Minibinder mutations against an unannotated Lentimonas protein

The surface covered by the binder was made up largely of loops, together with short stretches of strand and helix, and mixed hydrophobic, polar and charged side chains. It belongs to an unannotated protein from an unclassified Lentimonas, possibly a single domain of it. All structures and binding effects described here were computed, and none was measured.

Target sequence: MNHLPEEVTKAWEARNPLAVLTTVSKSGTPNTVYVSCYGLGKGKQIMICDIKFGQTLNNLKHGKPEVSFLFQAPNFGAYQLKGIPHYATDGEQFEQGKAFAKPEATVRGVLAIEVTAIYKGSENIQC

Starting binder, 64 residues: SSFYEIVSRELQKILQESESGEEFYIKMMRMYDEFGEDATDKERKQLLEYMEFIYFNFDNIEFQ

Computed backbone of the complex, before any changes:
């Protein structure tokens, strides 16, 4: 069961499904991409399927241990979910996240973001 | 909670099943035609904005 704050989960239900993921290289350089194959994990997790990650994957393996996920929804606004990345190519995390992709998709791995901070604009939403 | 939630879910489904921006656009226009008569002007505008945003960015989605 997902435990994100109710305001965030209500906005999530109405979101533009094209979301934004930012990762940071070892040297501190950000990489920002659109993501479409993702969903809510258990607890305070966002799970994203790696189908065609490039620099994003390099940052997940070798970069800073912080990522940011941004979505927006009409009548709610834009929400930035920051957290700790966990990348898996097998096991429970992989199988749970792979379920967000169509069965015939080639999912190389699953990024689970352990959400540690949420912002709506400049406002910190306690999580 | 009904219109935007239904649209969000169907858009994500259509987006994930589509192999090209053209396939996405055709499927989305069918949904727009089916749903749009029951939607408010604001809701229809928002649906078109979602469709256009995804369509113009389709080739960038699975880039990273």
């Amino acid at each position: 069961m997902n435990h994100l704050p109710e305001e965030v989960t209500k906005a999530w239900e109405a979101r533009n499904p094209l979301a934004v993921l930012t990762t940071v290289s070892k040297s501190g350089t950000p990489n920002t991409v659109y993501v479409s194959c993702y969903g809510l994990g258990k607890g305070k997790q966002i799970m994203i399927c790696d189908i065609k990650f490039g620099q994003t994957l390099n940052n997940l393996k070798h970069g800073k241990p912080e990522v940011s996920f941004l979505f927006q929804a009409p009548n709610f606004g834009a929400y930035q979910l920051k957290g700790i990345p966990h990348y898996a190519t097998d096991g429970e995390q992989f199988e749970q996240g792979k379920a967000f992709a169509k069965p015939e998709a080639t999912v190389r791995g699953v990024l689970a973001i352990e959400v540690t901070a949420i912002y709506k604009g400049s406002e910190n939403i306690q999580c | 909670s009904s219109f935007y939630e239904i649209v969000s879910r169907e858009l994500q489904k259509i987006l994930q099943e589509s192999e090209s921006g053209e396939e996405f656009y055709i499927k989305m226009m069918r949904m727009y035609d089916e749903f749009g008569e029951d939607a408010t002007d604001k809701e229809r505008k928002q649906l078109l904005e979602y469709m256009e945003f995804i369509y113009f960015n389709f080739d960038n989605i699975e880039f990273q």

1. F63N was predicted to strengthen binding greatly. The starting binder could not be placed reliably on the target. In the mutant, N63 in the binder's C-terminal loop lay against target V35, C37 and F53 and hydrogen bonded to the backbone of target S36, C37 and C49. An amide can pair with exposed backbone as a phenyl ring cannot, which probably anchored the tail. This became the working design.

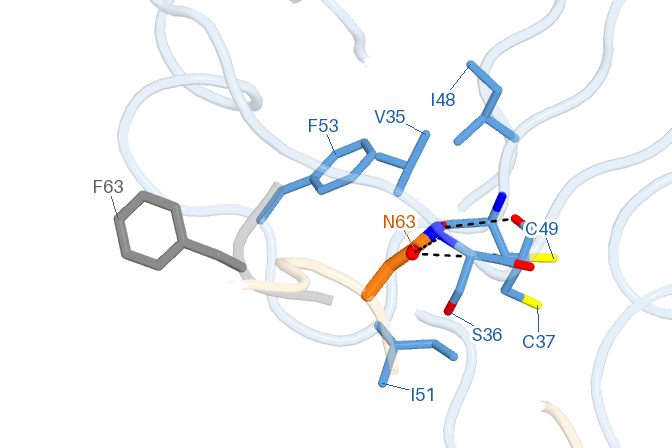
F63N near target V35, S36, C37, C49 and F53, with the old binder laid onto the new pose (old side chain gray, new one orange, target residues blue). The close-ups each come from a single predicted structure, whose polar contacts are dashed; the text follows the consensus of the predictions, so the two can differ.

2. With I54W, predicted affinity fell. Binder I54, in helix 3, had rested on target N16 and P17. Tryptophan added contact with target L18 and a hydrogen bond to target N16, but binder Q12 and Y50 lost their hydrogen bonds to the same stretch. The bulky ring may have displaced its neighbors, and I54 was kept.

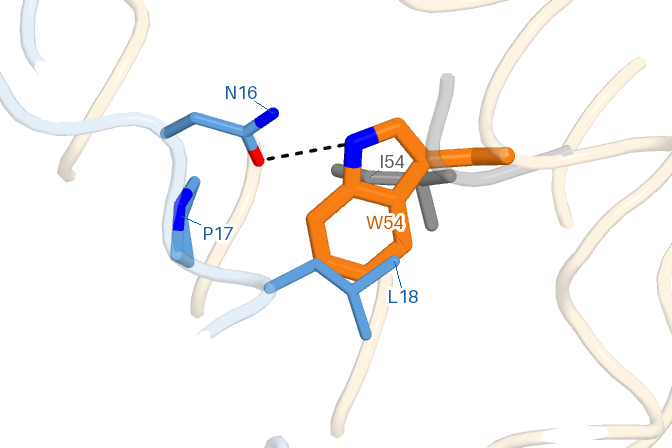
I54W beside target N16, P17 and L18.

3. Q12R/Q16H/E62D was predicted to stabilize the complex, and the pose shifted. In helix 1, binder R12 stayed on target P17 but traded a hydrogen bond with target R15 for a close approach of like charges. Binder H16 hydrogen bonded to the backbone of target A101, where glutamine had used F100. In the tail, D62 retained backbone pairing with target Y34, added it with target K52, and exchanged hydrogen bonds to target G54 and T56 for bonds to S36 and C37. No single mutation could be credited, and all three entered the working design.

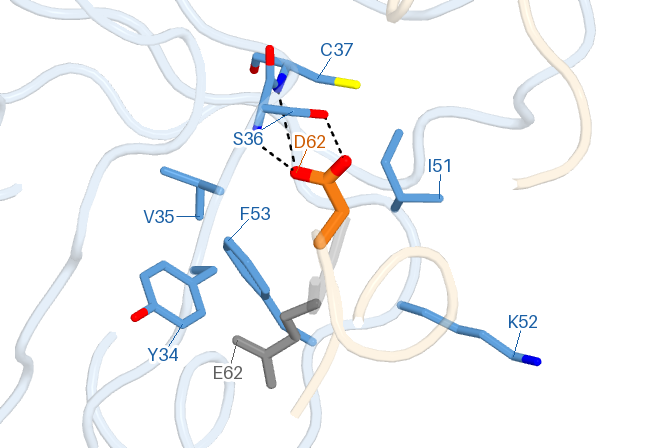
E62D among target Y34, V35, S36, C37, I51, K52 and F53.

4. H16Q/Y50N/F53M left predicted affinity about the same. Binder Q16 returned to the backbone of target F100. In helix 3, N50 hydrogen bonded to target N16 but gave up tyrosine's contacts with target P17 and L18, while M53 covered target L18 and Y34 as phenylalanine had. Each change may have been tolerable, or their effects may have cancelled. None was kept.

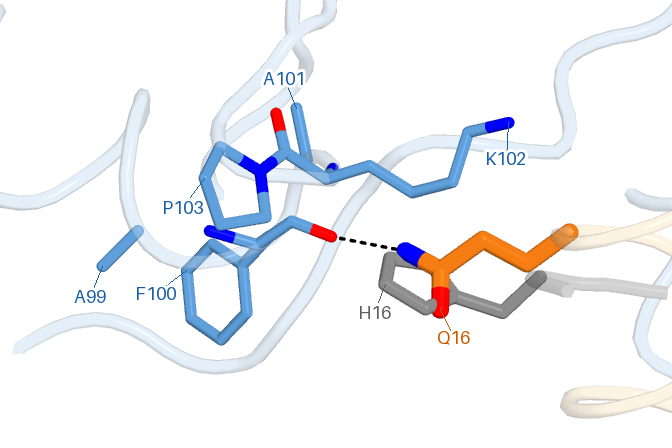
H16Q beside target F100, A101, K102 and P103.

5. E5R/L11F/L15F was predicted to be very harmful. In binder helix 1, R5 still touched target E13 and A14, and F11 still touched target P17, but F15 left that proline for target L18, S36 and K102. Binder F53 lost contact with target L18. Crowding by the new rings was plausible, though the mutations were not separated, and the mutant was dropped.

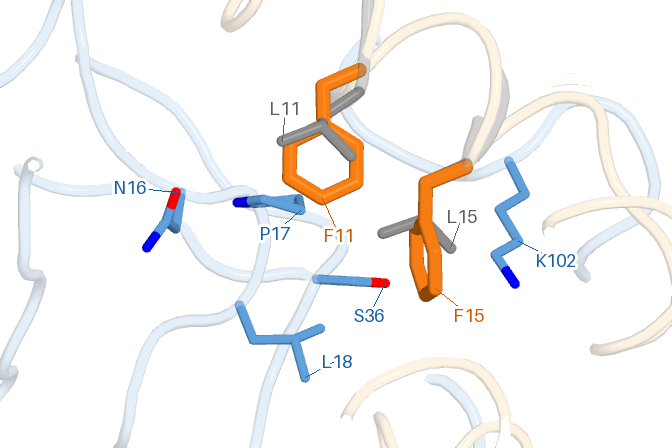
L15F and L11F near target P17, L18, S36 and K102.

6. Y50H made little difference to predicted binding. Binder H50 hydrogen bonded to target N16 and Q72 and touched target P74, replacing tyrosine's contact with target P17 and its bond to the backbone of target L18. The exchange seemed roughly even, and the working design stayed as it was.

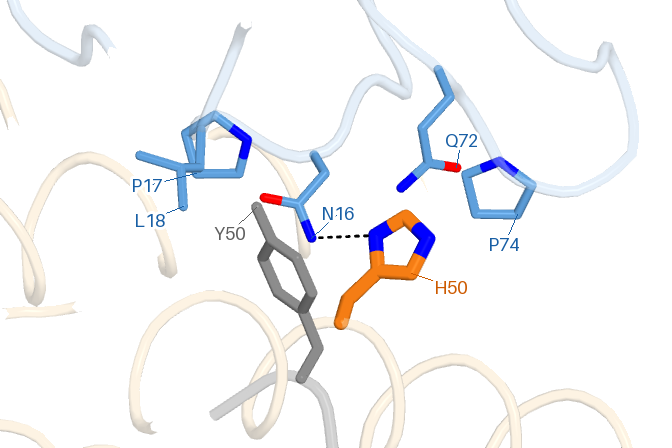
Y50H among target N16, P17, L18, Q72 and P74.

7. Predicted affinity fell sharply with L11Y/F53K/N60M, and the mutant had no dependable placement. Binder L11 had touched target P17, binder F53 had covered target L18 and Y34, and binder N60 had only grazed Y34. Putting a charge on that hydrophobic patch was a likely cost, but the other mutations may have contributed. All were discarded.

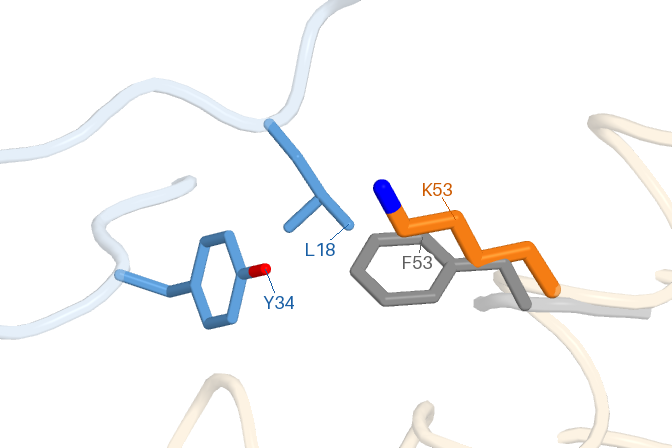
F53K beside target L18 and Y34.

8. The reversion N63F was predicted to destabilize the complex severely. In this pose either side chain touched only target K52, so local contacts did not explain the loss. Farther away, binder S8 and Y50 lost hydrogen bonds to the target backbone, and binder L15 left target P17. As in the first mutant, the predictions preferred asparagine, which was retained.

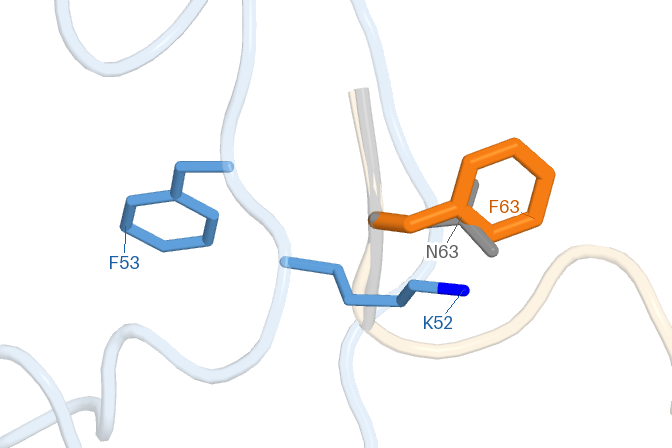
N63F beside target K52 and F53.

9. R12Y was predicted to weaken binding. Binder Y12 remained on target P17 but no longer reached target R15, and binder Y50 lost its contacts with target P17 and L18. Removing the like-charge pairing thus brought no net benefit, perhaps because a flexible side chain fitted better than a rigid ring. R12 stayed.

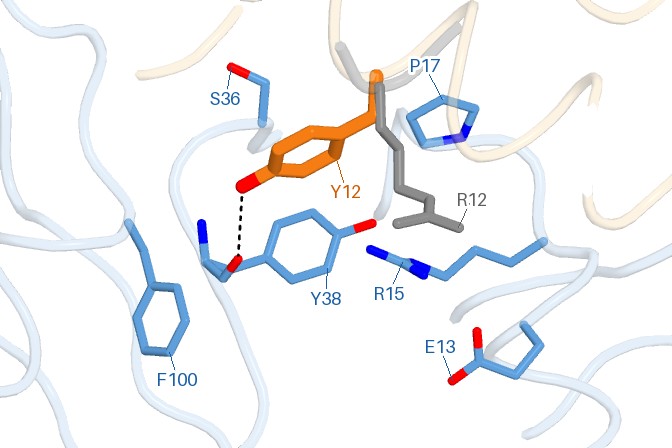
R12Y near target E13, R15 and P17.

10. L11G/R12V/D62R was predicted to be very harmful, and the binder could no longer be placed with confidence. Glycine removed the leucine that had met target P17, valine shortened the side chain beside target R15, and arginine reversed the charge of a residue bonded to target S36 and C37. Glycine and valine also tend to weaken helices. The cause could not be isolated, and nothing was carried forward.

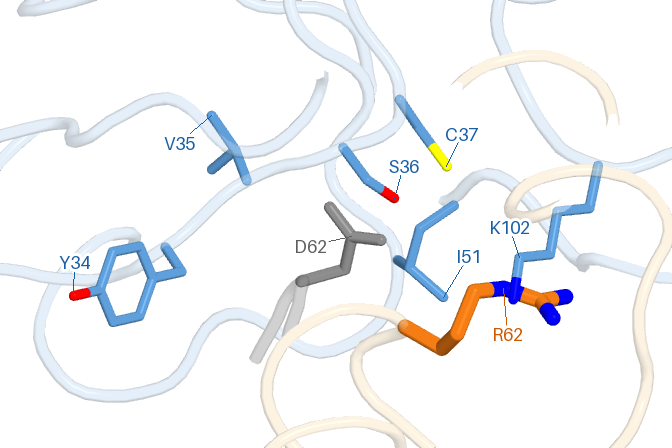
D62R near target Y34, V35, S36, C37 and I51, with the mutant laid onto the earlier design's pose.

11. With S8W, predicted affinity dropped steeply. Binder S8, in helix 1, had sat against target A14 and hydrogen bonded to the backbone of target E13 and R15. Tryptophan spread over target R15, N16, P17 and P74 but lost those bonds, and binder L15 came off target P17. A small hydroxyl apparently suited this close approach better, so serine was kept.

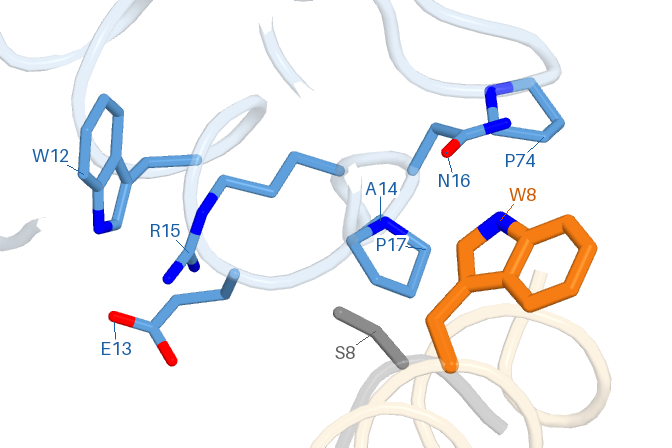
S8W among target E13, A14, R15, N16, P17 and P74.

12. Y50D was predicted to be helpful, and the pose shifted again. Binder D50 gave up tyrosine's side-chain contacts with target N16, P17 and L18, and its backbone hydrogen bonded to target N16. Elsewhere, binder L15 reached target S36, binder Q46 reached target P74, and the backbone of binder E17 bonded to target K102. The gain may have come from this repositioning, but the contacts did not show why aspartate differed from asparagine or histidine. D50 joined the working design.

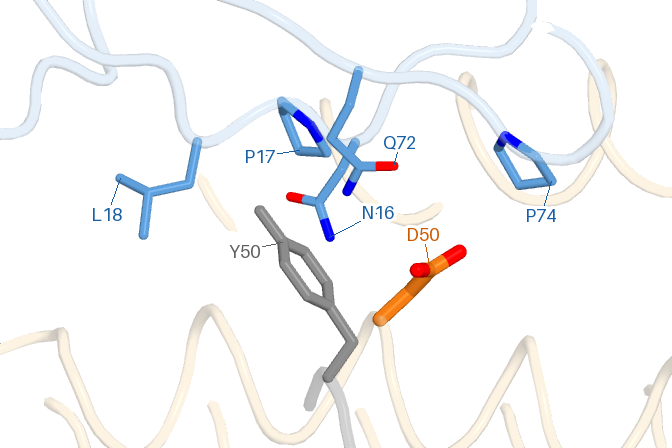
Y50D near target N16, P17, L18, Q72 and P74.

13. S8T/R12N/I54V was predicted to weaken binding greatly. Binder T8 still bonded to the backbone of target R15, but no longer to that of E13. In the shifted pose binder R12 had formed a salt bridge and a hydrogen bond with target E13, and asparagine lost both. Binder V54 touched target P17 but not N16. These losses around one stretch of the target probably added up, and the mutant was set aside.

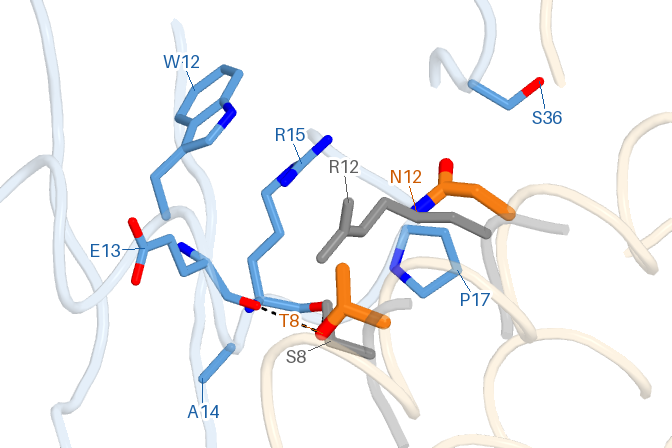
S8T and R12N near target E13, A14, R15 and P17.

14. Predicted affinity fell a long way with Y4M. Binder Y4, near the start of helix 1, had lain across target P74 and N75, whereas methionine reached only P74. Hydrogen bonds from binder R12 to target E13 and from binder E17 to target K102 also disappeared. The flat ring may have steadied the whole helix on the target, and it was retained.

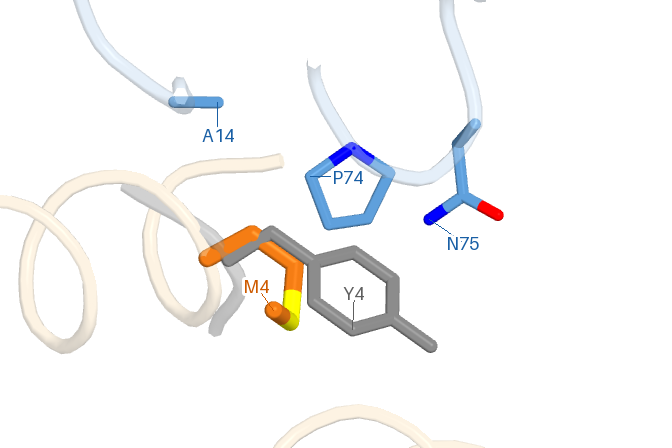
Y4M beside target A14, P74 and N75.

15. Y4M/Y25L/N60H was predicted to destabilize the complex strongly. Binder M4 again missed target N75. Binder position 25, in helix 2, had no lasting target contact with either residue, and position 60 only brushed target Y34. Y4M alone had been enough for a large predicted loss, and the added mutations did not rescue it. None was adopted.

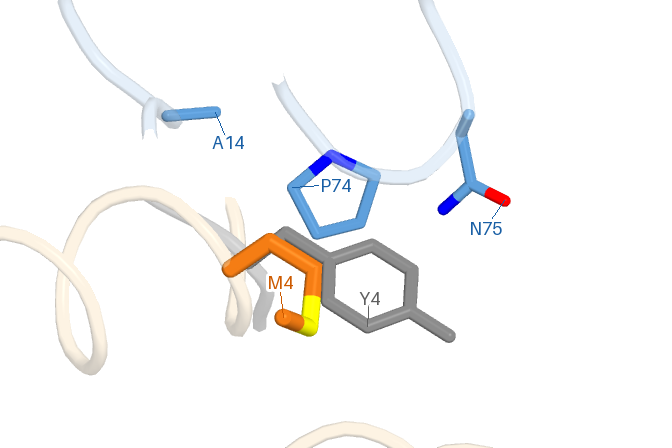
Y4M, in the triple mutant, near target A14, P74 and N75.

16. E5A was predicted to be harmless, though no better. Binder E5 had leaned on target E13 and A14, which alanine scarcely reached. That contact evidently contributed little, and the working design was unchanged.

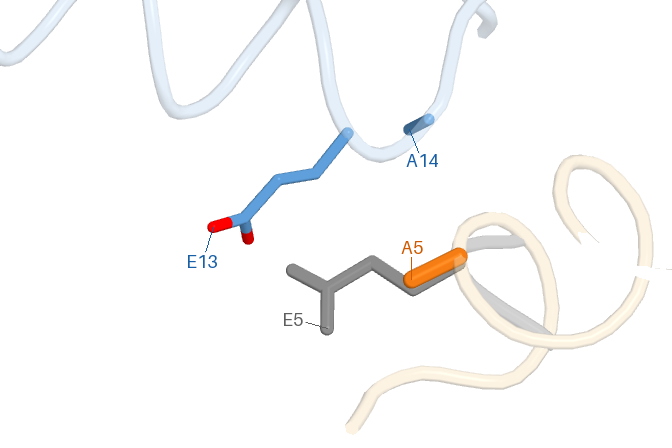
E5A beside target E13 and A14.

17. N60H was predicted to weaken binding. Both residues at this binder loop position merely grazed target Y34, so direct contacts offered no explanation. Binder Y4 lost target N75, and binder S8 and R12 lost their bonds to the backbone of target E13, suggesting an indirect effect on the pose. N60 was kept.

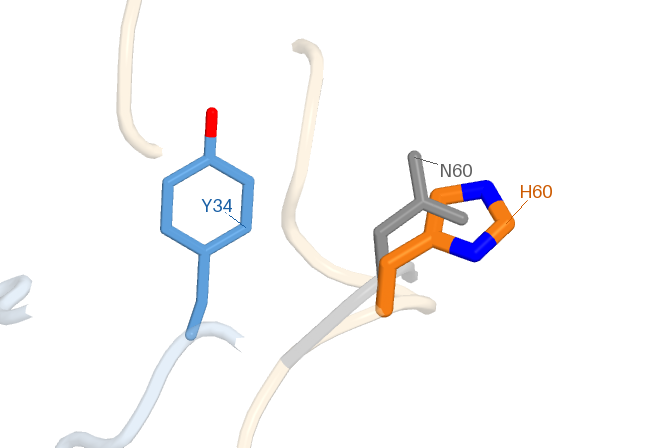
N60H beside target Y34.

The best design overall was mutant 12, carrying Q12R/Q16H/Y50D/E62D/F63N. It had a confidently modelled interface and was predicted to bind far better than the starting binder.

Final binder: SSFYEIVSRELRKILHESESGEEFYIKMMRMYDEFGEDATDKERKQLLEDMEFIYFNFDNIDNQ

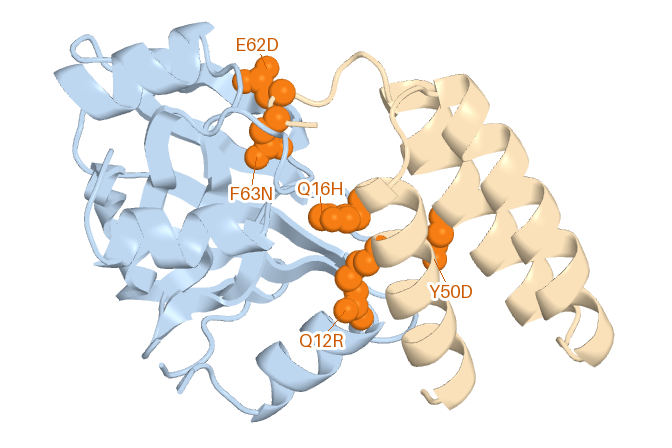
The final complex, with the target pale blue, the binder pale orange and the side chains that differ from the start as orange spheres.

The predictions favored a polar binder tail along the target's exposed backbone, with asparagine at 63 bonding to target S36, C37 and C49 and the backbone of residue 62 pairing with target Y34. In binder helix 1, they favored tyrosine at 4 over target P74 and N75, a small serine at 8 against the backbone of target E13 and R15, and arginine at 12 reaching target E13. Hydrophobic binder residues covered the middle of the site, with L11, L15 and I54 around target P17 and F53 on target L18 and Y34, although only I54 was tested alone. Aspartate was preferred at binder position 50, while position 5 tolerated alanine.

The predictions argued against aromatic replacements at binder positions 8, 12, 54 and 63, methionine at 4 and histidine at 60. Rings at 11 and 15 and positive charges at 53 and 62 were also suspect, but appeared only alongside other mutations. Added bulk tended to be unfavorable even when it touched more of the target, often coinciding with lost hydrogen bonds to the target backbone.